Interviewer: The target is ribonuclease HI from Sphingomonadaceae: MSSVPLKLFFDGGCRPNPGRIEIGVVVRGVTHILDDCGHGTNSDAEWLAAIHALRVARELGAVSVDLRGDSALVVGQARGTARCRSAELRAHRDAFQTLAATFETVKIRHVGRSHNLAGIALARLHPR

The starting nanobody, numbered sequentially along its chain, is: EVQLVESGGGLVQAGGSLRLSCVASGISLFSFSAAWYRQPPGNERDWVATIYFDIPVYADSVKGRFTVSRDNAKNTLYLQMNSLEPEDTATYYCWDRGYGIWGQGTLVTVSS

A model of the two together, with the target as the first chain:
Amino acid sequence: MSSVPLKLFFDGGCRPNPGRIEIGVVVRGVTHILDDCGHGTNSDAEWLAAIHALRVARELGAVSVDLRGDSALVVGQARGTARCRSAELRAHRDAFQTLAATFETVKIRHVGRSHNLAGIALARLHPR
Amino acid sequence: EVQLVESGGGLVQAGGSLRLSCVASGISLFSFSAAWYRQPPGNERDWVATIYFDIPVYADSVKGRFTVSRDNAKNTLYLQMNSLEPEDTATYYCWDRGYGIWGQGTLVTVSS
Repeated sequence: MSSVPLKLFFDGGCRPNPGRIEIGVVVRGVTHILDDCGHGTNSDAEWLAAIHALRVARELGAVSVDLRGDSALVVGQARGTARCRSAELRAHRDAFQTLAATFETVKIRHVGRSHNLAGIALARLHPR
Repeated sequence: EVQLVESGGGLVQAGGSLRLSCVASGISLFSFSAAWYRQPPGNERDWVATIYFDIPVYADSVKGRFTVSRDNAKNTLYLQMNSLEPEDTATYYCWDRGYGIWGQGTLVTVSS
């Protein structure tokens, strides 16, 4: 039985900003999109996507996860290297940390936008 | 025309329990993040608890005593308040991030 950490890509955004939130998670080649998560900012959307990625990972039975996102700010806030300046951002971080604590390990890292499969999936909702 | 309506407030003795409800109407869509706030008499509005999907987060002052939950089929957010203290006396408001709206509040009075 494999114990390799489950890799998940996450992305969230809204257009316009602020506006309607869309989030996406990609894991094992499967796309998980929520295309109306209410109203907020890009930071709200990125955080909700990170939280959703952990929910998806838990539903899949993962015990160790490796999260990939393209928001340096949210990745830094989740790692403790960037400040959460508002009560709302701190609430997002606290919800993420609460869910993360149910796993043996959670790793979160920054990836470039062109390598974020979740962002590519979300972009397909807005054809040119 | 989205509305939030709180109910379940009232007078309760210290150590008692109350369950607050907040019913959303005017939409069929699902809020992903909703919260309870409270405003004690003569004070500012304070955060109490937030629920993200099905993940609750609490202010330190209410942890272990209050439980936030929701019933998506009834479009309702709940706050179960146990072991109430006089300091919990306040008007309780629900807030929905998705629509950026507040309810009108429900008064909770905890007597000693």

Designer: Every structure here is predicted, and every verdict on binding is computed from those structures rather than measured.

Interviewer: The first round puts histidine in place of Val57, in the binder's CDR2. The valine rests against target Asp94 and Ala95. What happens?

Designer: The substitution is disfavored by the calculation, so valine stays. The variant cannot be placed reliably on the target. A larger, more polar ring may fit poorly against that helix.

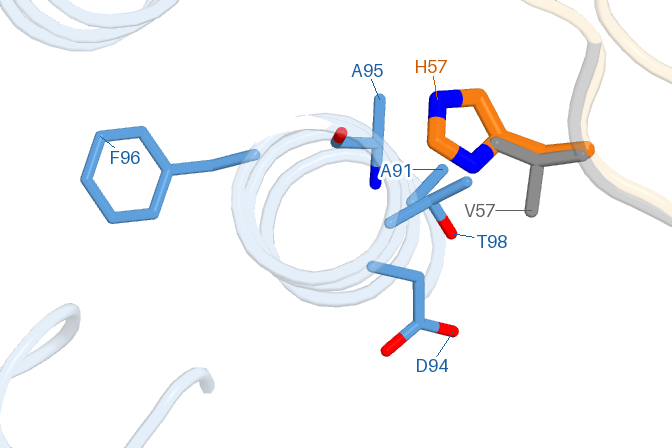
Histidine (orange) in place of Val57 (gray), overlaid on the parent's pose, with target residues including Ala91, Asp94 and Ala95 in blue. In every panel, a dashed line is a polar contact in that particular model; the discussion ignores those that don't recur across predictions.

Interviewer: What about valine in place of Phe53, a CDR2 residue touching target Leu34, Ile51 and Arg55?

Designer: That scores below the parent, our best design so far, and is dropped. No dependable complex emerges. Valine is probably too short to cover the surface the ring reaches.

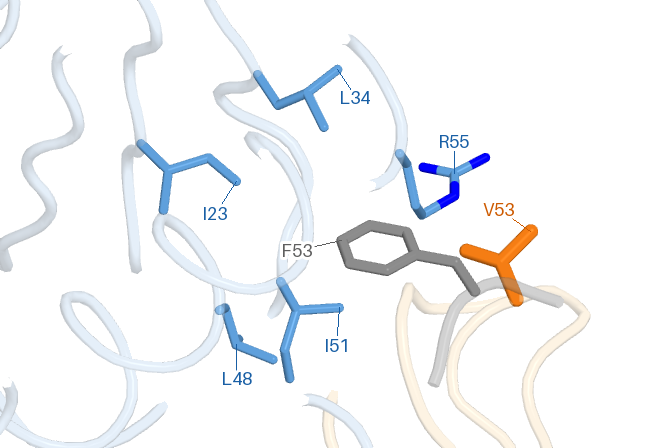
Valine in place of Phe53, near target Leu34, Ile51 and Arg55.

Interviewer: In CDR1, Phe32 lies against target Ile21, Cys37, Gly38 and Leu48. How does leucine in place of Phe32 fare?

Designer: It is predicted to be tolerated, without a gain, so the parent stands. Leucine keeps only target Cys37 and Leu48, which suggests the ring's other contacts are dispensable.

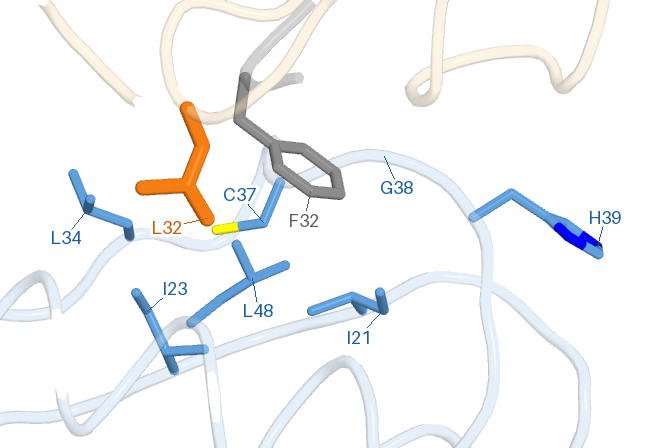
Leucine in place of Phe32, near target Ile21, Cys37, Gly38 and Leu48.

Interviewer: And isoleucine in place of Phe32, facing that same patch?

Designer: It scores above the parent and is carried forward. Like leucine, it touches target Cys37 and Leu48, so those contacts don't explain the difference. Elsewhere, binder Tyr37 gains a hydrogen bond to target Glu88, while binder Trp47 and Val57 meet target Ala87 and Ala91, respectively. Salt bridges from binder Asp54 to target Arg55 and binder Arg97 to target Glu88 disappear, as does the backbone bond from binder Gly98 to target His39. Branching at the beta carbon, next to the backbone, may seat the nanobody differently.

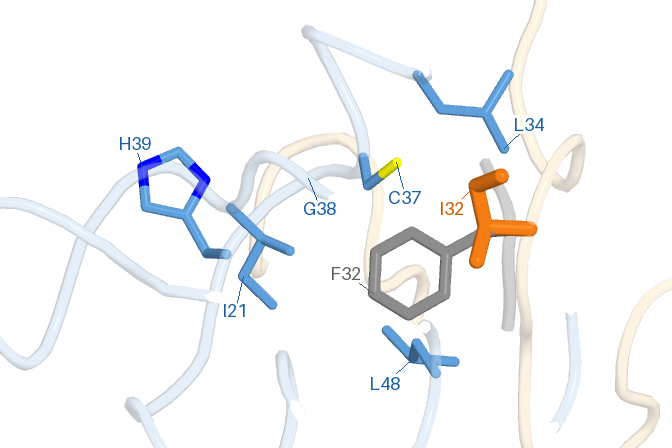
Isoleucine in place of Phe32, near target Ile21, Cys37 and Leu48.

Interviewer: Next come tryptophan in place of Val57 and tyrosine in place of Arg97. The valine touches target Ala91, Asp94 and Ala95. The arginine, in CDR3, lies along target Gly38 and Leu48, hydrogen-bonds to His39 and forms a salt bridge with Asp44.

Designer: The pair is predicted to be highly damaging and is discarded. The binding arrangement becomes uncertain. Crowding at 57 or the lost charge at 97 could be responsible, and this round cannot separate them.

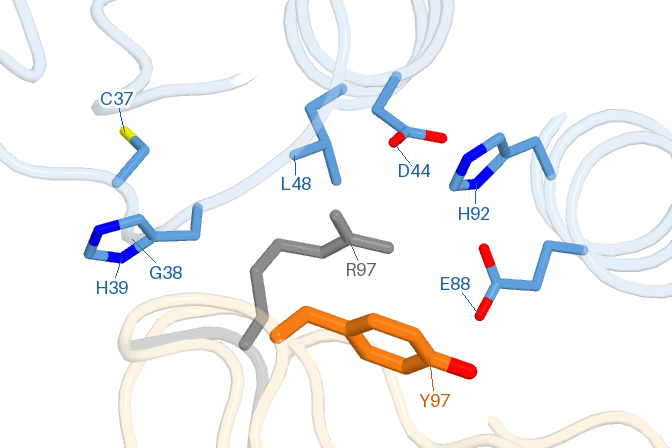
Tyrosine in place of Arg97, overlaid on the parent's pose near target Gly38, His39, Asp44 and Leu48.

Interviewer: What does tyrosine in place of Ile55 do? That CDR2 isoleucine nestles against target Ala95, Thr98 and Leu99.

Designer: It gives a much poorer predicted binder, so isoleucine remains. There is no trustworthy pose to inspect, but a long, rigid ring may not fit where a compact hydrophobic side chain meets the helix.

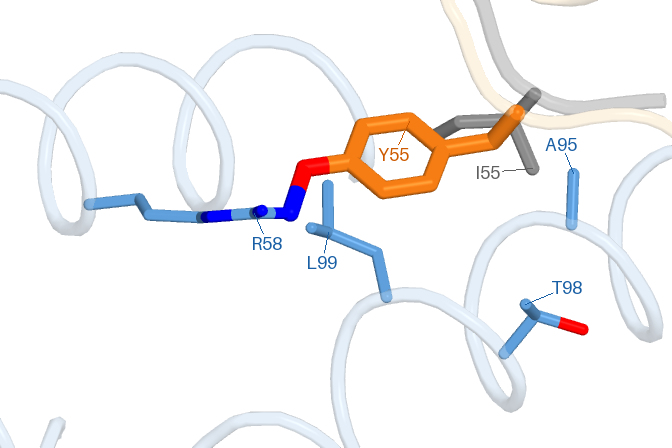
Tyrosine in place of Ile55, near target Arg58, Ala95, Thr98 and Leu99.

Interviewer: How about tryptophan in place of Phe53? In this parent, the phenylalanine touches target Ile51 and Arg55.

Designer: The calculation strongly favors it, and it becomes the parent. Tryptophan keeps both contacts and adds target Leu48 and His52. Its broader ring probably buries more of the helix face, which also fits the poorer showing of the small valine.

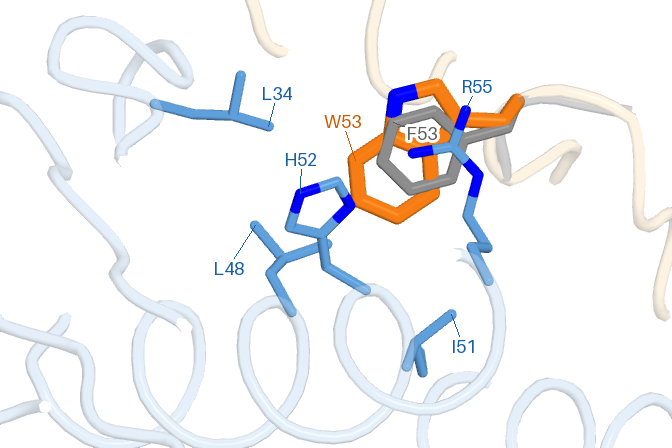
Tryptophan in place of Phe53, near target Leu48, Ile51, His52 and Arg55.

Interviewer: This round combines alanine in place of Leu29, in CDR1, with aspartate in place of Gly98, in CDR3. The leucine has no consistent target contact, and the glycine's backbone hydrogen-bonds to target Arg20.

Designer: Together they are predicted to be advantageous, and both are kept. Alanine likewise finds no regular partner, and aspartate retains the backbone bond, so the contacts leave the gain unexplained. Neither substitution can be credited alone.

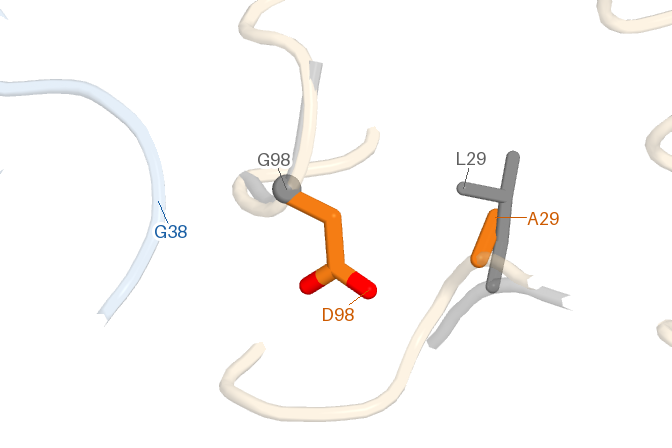
Aspartate in place of Gly98 and alanine in place of Leu29, with target Gly38.

Interviewer: Asp54 in CDR2 now forms a salt bridge with target Arg58. What follows from glutamine in place of Asp54?

Designer: The variant scores far below the parent, which keeps its aspartate. The prediction settles on no reliable placement. A neutral amide cannot supply the charge that pairs with arginine, a plausible cause, though the extra length could also matter.

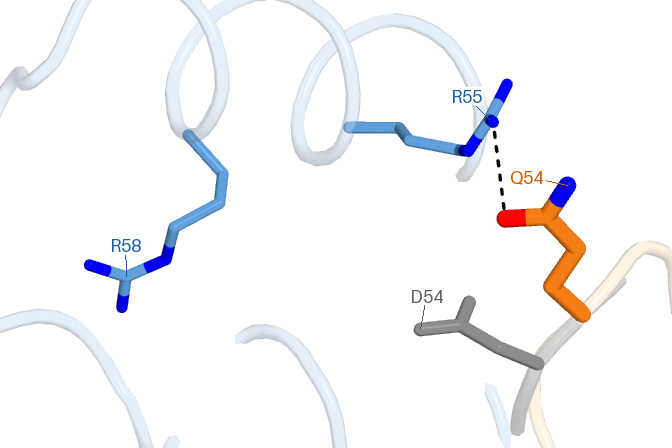
Glutamine in place of Asp54, near target Arg55 and Arg58.

Interviewer: Now take asparagine in place of both Tyr52 and Asp54. The aspartate has that salt bridge. The tyrosine, also in CDR2, contacts target Leu48, Ile51, Ala91, His92 and Ala95, and hydrogen-bonds to the side chain and backbone of His92.

Designer: The calculation heavily disfavors the pair, and neither is retained. Without a credible complex, I can only infer that removing the aromatic ring, the negative charge or both is costly.

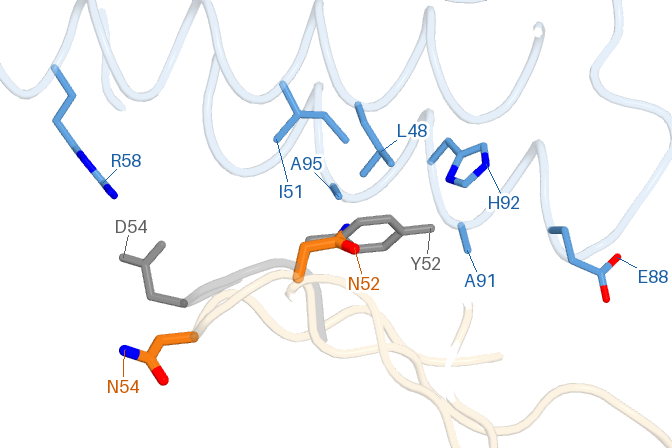
Asparagine in place of Tyr52 and Asp54, overlaid on the parent's pose near target Leu48, Ile51, Arg58 and His92.

Interviewer: What of threonine in place of Ile32, whose partners are target Cys37 and Leu48?

Designer: It scores about level with the parent, so isoleucine stays. Threonine touches the same residues. Both side chains are beta-branched, unlike leucine and phenylalanine, so shape may count for more here than being entirely hydrophobic.

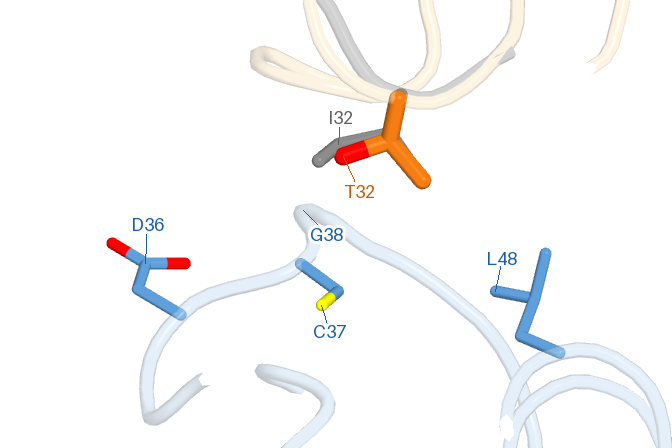
Threonine in place of Ile32, near target Cys37 and Leu48.

Interviewer: Then there is valine in place of Thr50, with leucine in place of Asp98. The CDR2 threonine only grazes target Ala91, and the aspartate's backbone bonds to target Arg20.

Designer: The combination is predicted to be tolerated, with little change, and the parent is retained. Valine still just brushes Ala91, leucine preserves the bond, and binder Trp47 gains a hydrogen bond to the backbone of target Ala87. A negative charge at 98 seems unnecessary, perhaps because its contact uses the main chain.

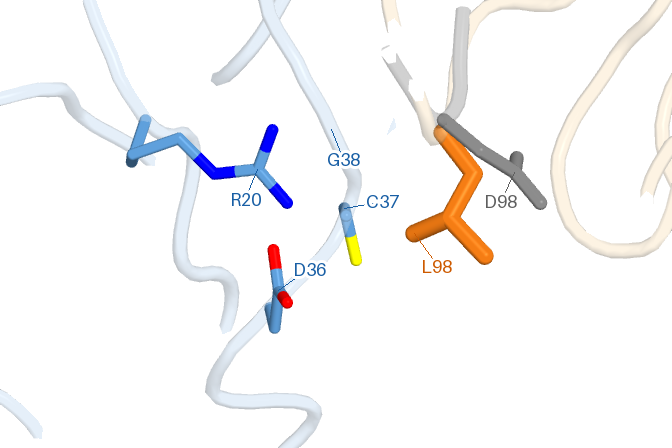
Leucine in place of Asp98, near target Arg20, Asp36, Cys37 and Gly38.

Interviewer: Val57 still sits against target Ala91, Asp94 and Ala95. How does tyrosine in place of Val57 compare?

Designer: It is a far poorer predicted binder and is set aside. Tyrosine makes no lasting target contact. Binder Ile32, Tyr37 and Trp47 also lose their respective contacts with target Leu48, Glu88 and Ala87. As with histidine, the ring may be too bulky to let the surfaces close together.

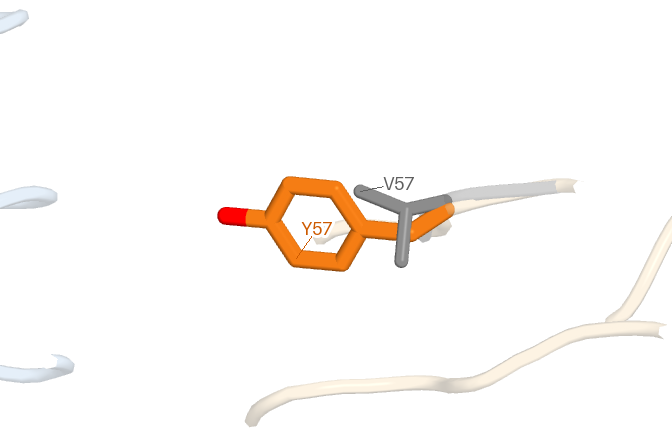
Tyrosine in place of Val57, with the parent overlaid on the new pose and no target residue near enough to draw.

Interviewer: And methionine in place of Tyr52, the residue that spans target Leu48, Ile51, Ala91 and Ala95 and bonds to His92?

Designer: That is predicted to be severely damaging, so tyrosine stays. No convincing pose results. Methionine is hydrophobic, but it lacks the flat ring and hydroxyl that this site probably needs.

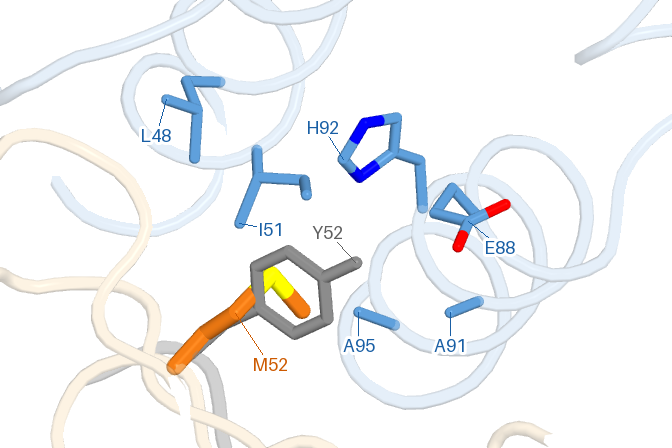
Methionine in place of Tyr52, overlaid on the parent's pose near target Leu48, Ile51, Ala91 and His92.

Interviewer: Suppose leucine goes in place of both Thr50, which skims target Ala91, and Tyr52, with those same packing contacts and hydrogen bonds.

Designer: This scores far below the parent and is not kept. Leu50 now presses against target Ala91, but Leu52 reaches only target Leu48 and Ile51. Binder Asp46 gains a salt bridge to target Arg90, binder Trp47 meets target Asp94, and binder Arg97 hydrogen-bonds to target His92. Meanwhile, binder Ile32 loses target Leu48, and binder Ile55 loses target Ala95 and Thr98. Given the methionine result, the missing tyrosine is a likely cause, though Leu50 may contribute.

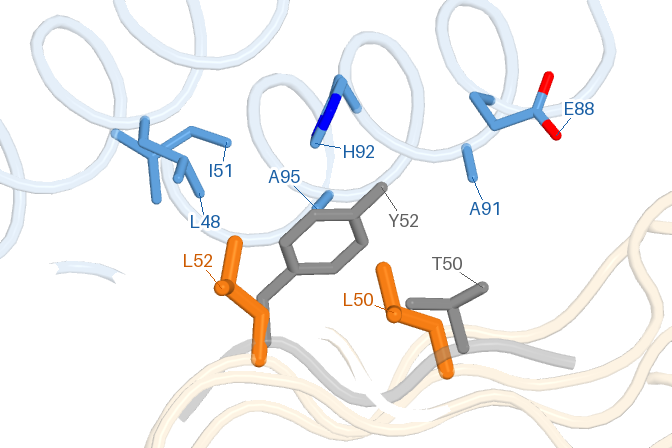
Leucine in place of Tyr52 and Thr50, near target Leu48, Ile51, Ala91 and His92.

Interviewer: What about glutamate in place of Ile32 and asparagine in place of Asp98? The isoleucine touches target Cys37 and Leu48, and the aspartate has its backbone bond to target Arg20.

Designer: The pair is strongly disfavored by the calculation, leaving the parent unchanged. Glutamate keeps Cys37 but loses Leu48, asparagine bonds instead to the backbone of target Gly38, and binder Arg97 gains packing against target His39. A charge beside a hydrophobic patch may be costly, but neither substitution is tested alone.

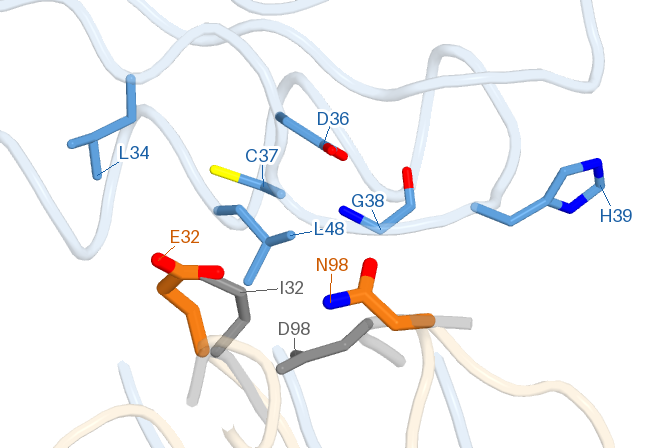
Glutamate in place of Ile32 and asparagine in place of Asp98, near target Cys37, Gly38, His39 and Leu48.

Interviewer: Which design comes out best overall?

Designer: The one carrying Ala29, Ile32, Trp53 and Asp98. It scores far above the start, and its interface is predicted with confidence. Its sequence is: EVQLVESGGGLVQAGGSLRLSCVASGISAFSISAAWYRQPPGNERDWVATIYWDIPVYADSVKGRFTVSRDNAKNTLYLQMNSLEPEDTATYYCWDRDYGIWGQGTLVTVSS

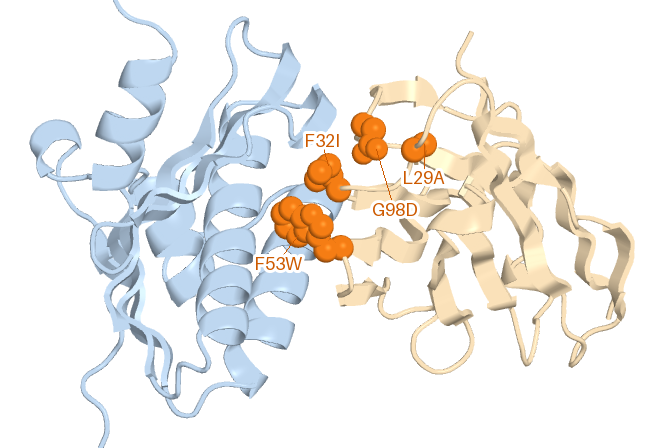
The final complex, with the target pale blue, the binder pale orange and side chains that differ from the start as orange spheres.

Interviewer: So what does this target want from a binder?

Designer: The predictions favor a CDR2 fitted closely to the target's helices. That means tyrosine at 52, packing between them and hydrogen-bonding to target His92, and a broad tryptophan at 53, covering target Leu48, Ile51, His52 and Arg55. They also favor aspartate at 54, paired with target Arg58, and compact hydrophobic residues at 55 and 57, around target Ala95.

Beyond CDR2, a beta-branched residue at 32 appears to suit target Cys37 and Leu48. In the best model, binder Arg97 engages target Asp44 and His39, and the framework's Tyr37 and Trp47 add contacts, although no round isolates their contributions. Position 98 seems more permissive.

The predictions argue against rings at 55 or 57, a small residue at 53, replacing Tyr52 and neutralizing Asp54. Less certainly, they also disfavor a negative charge at 32.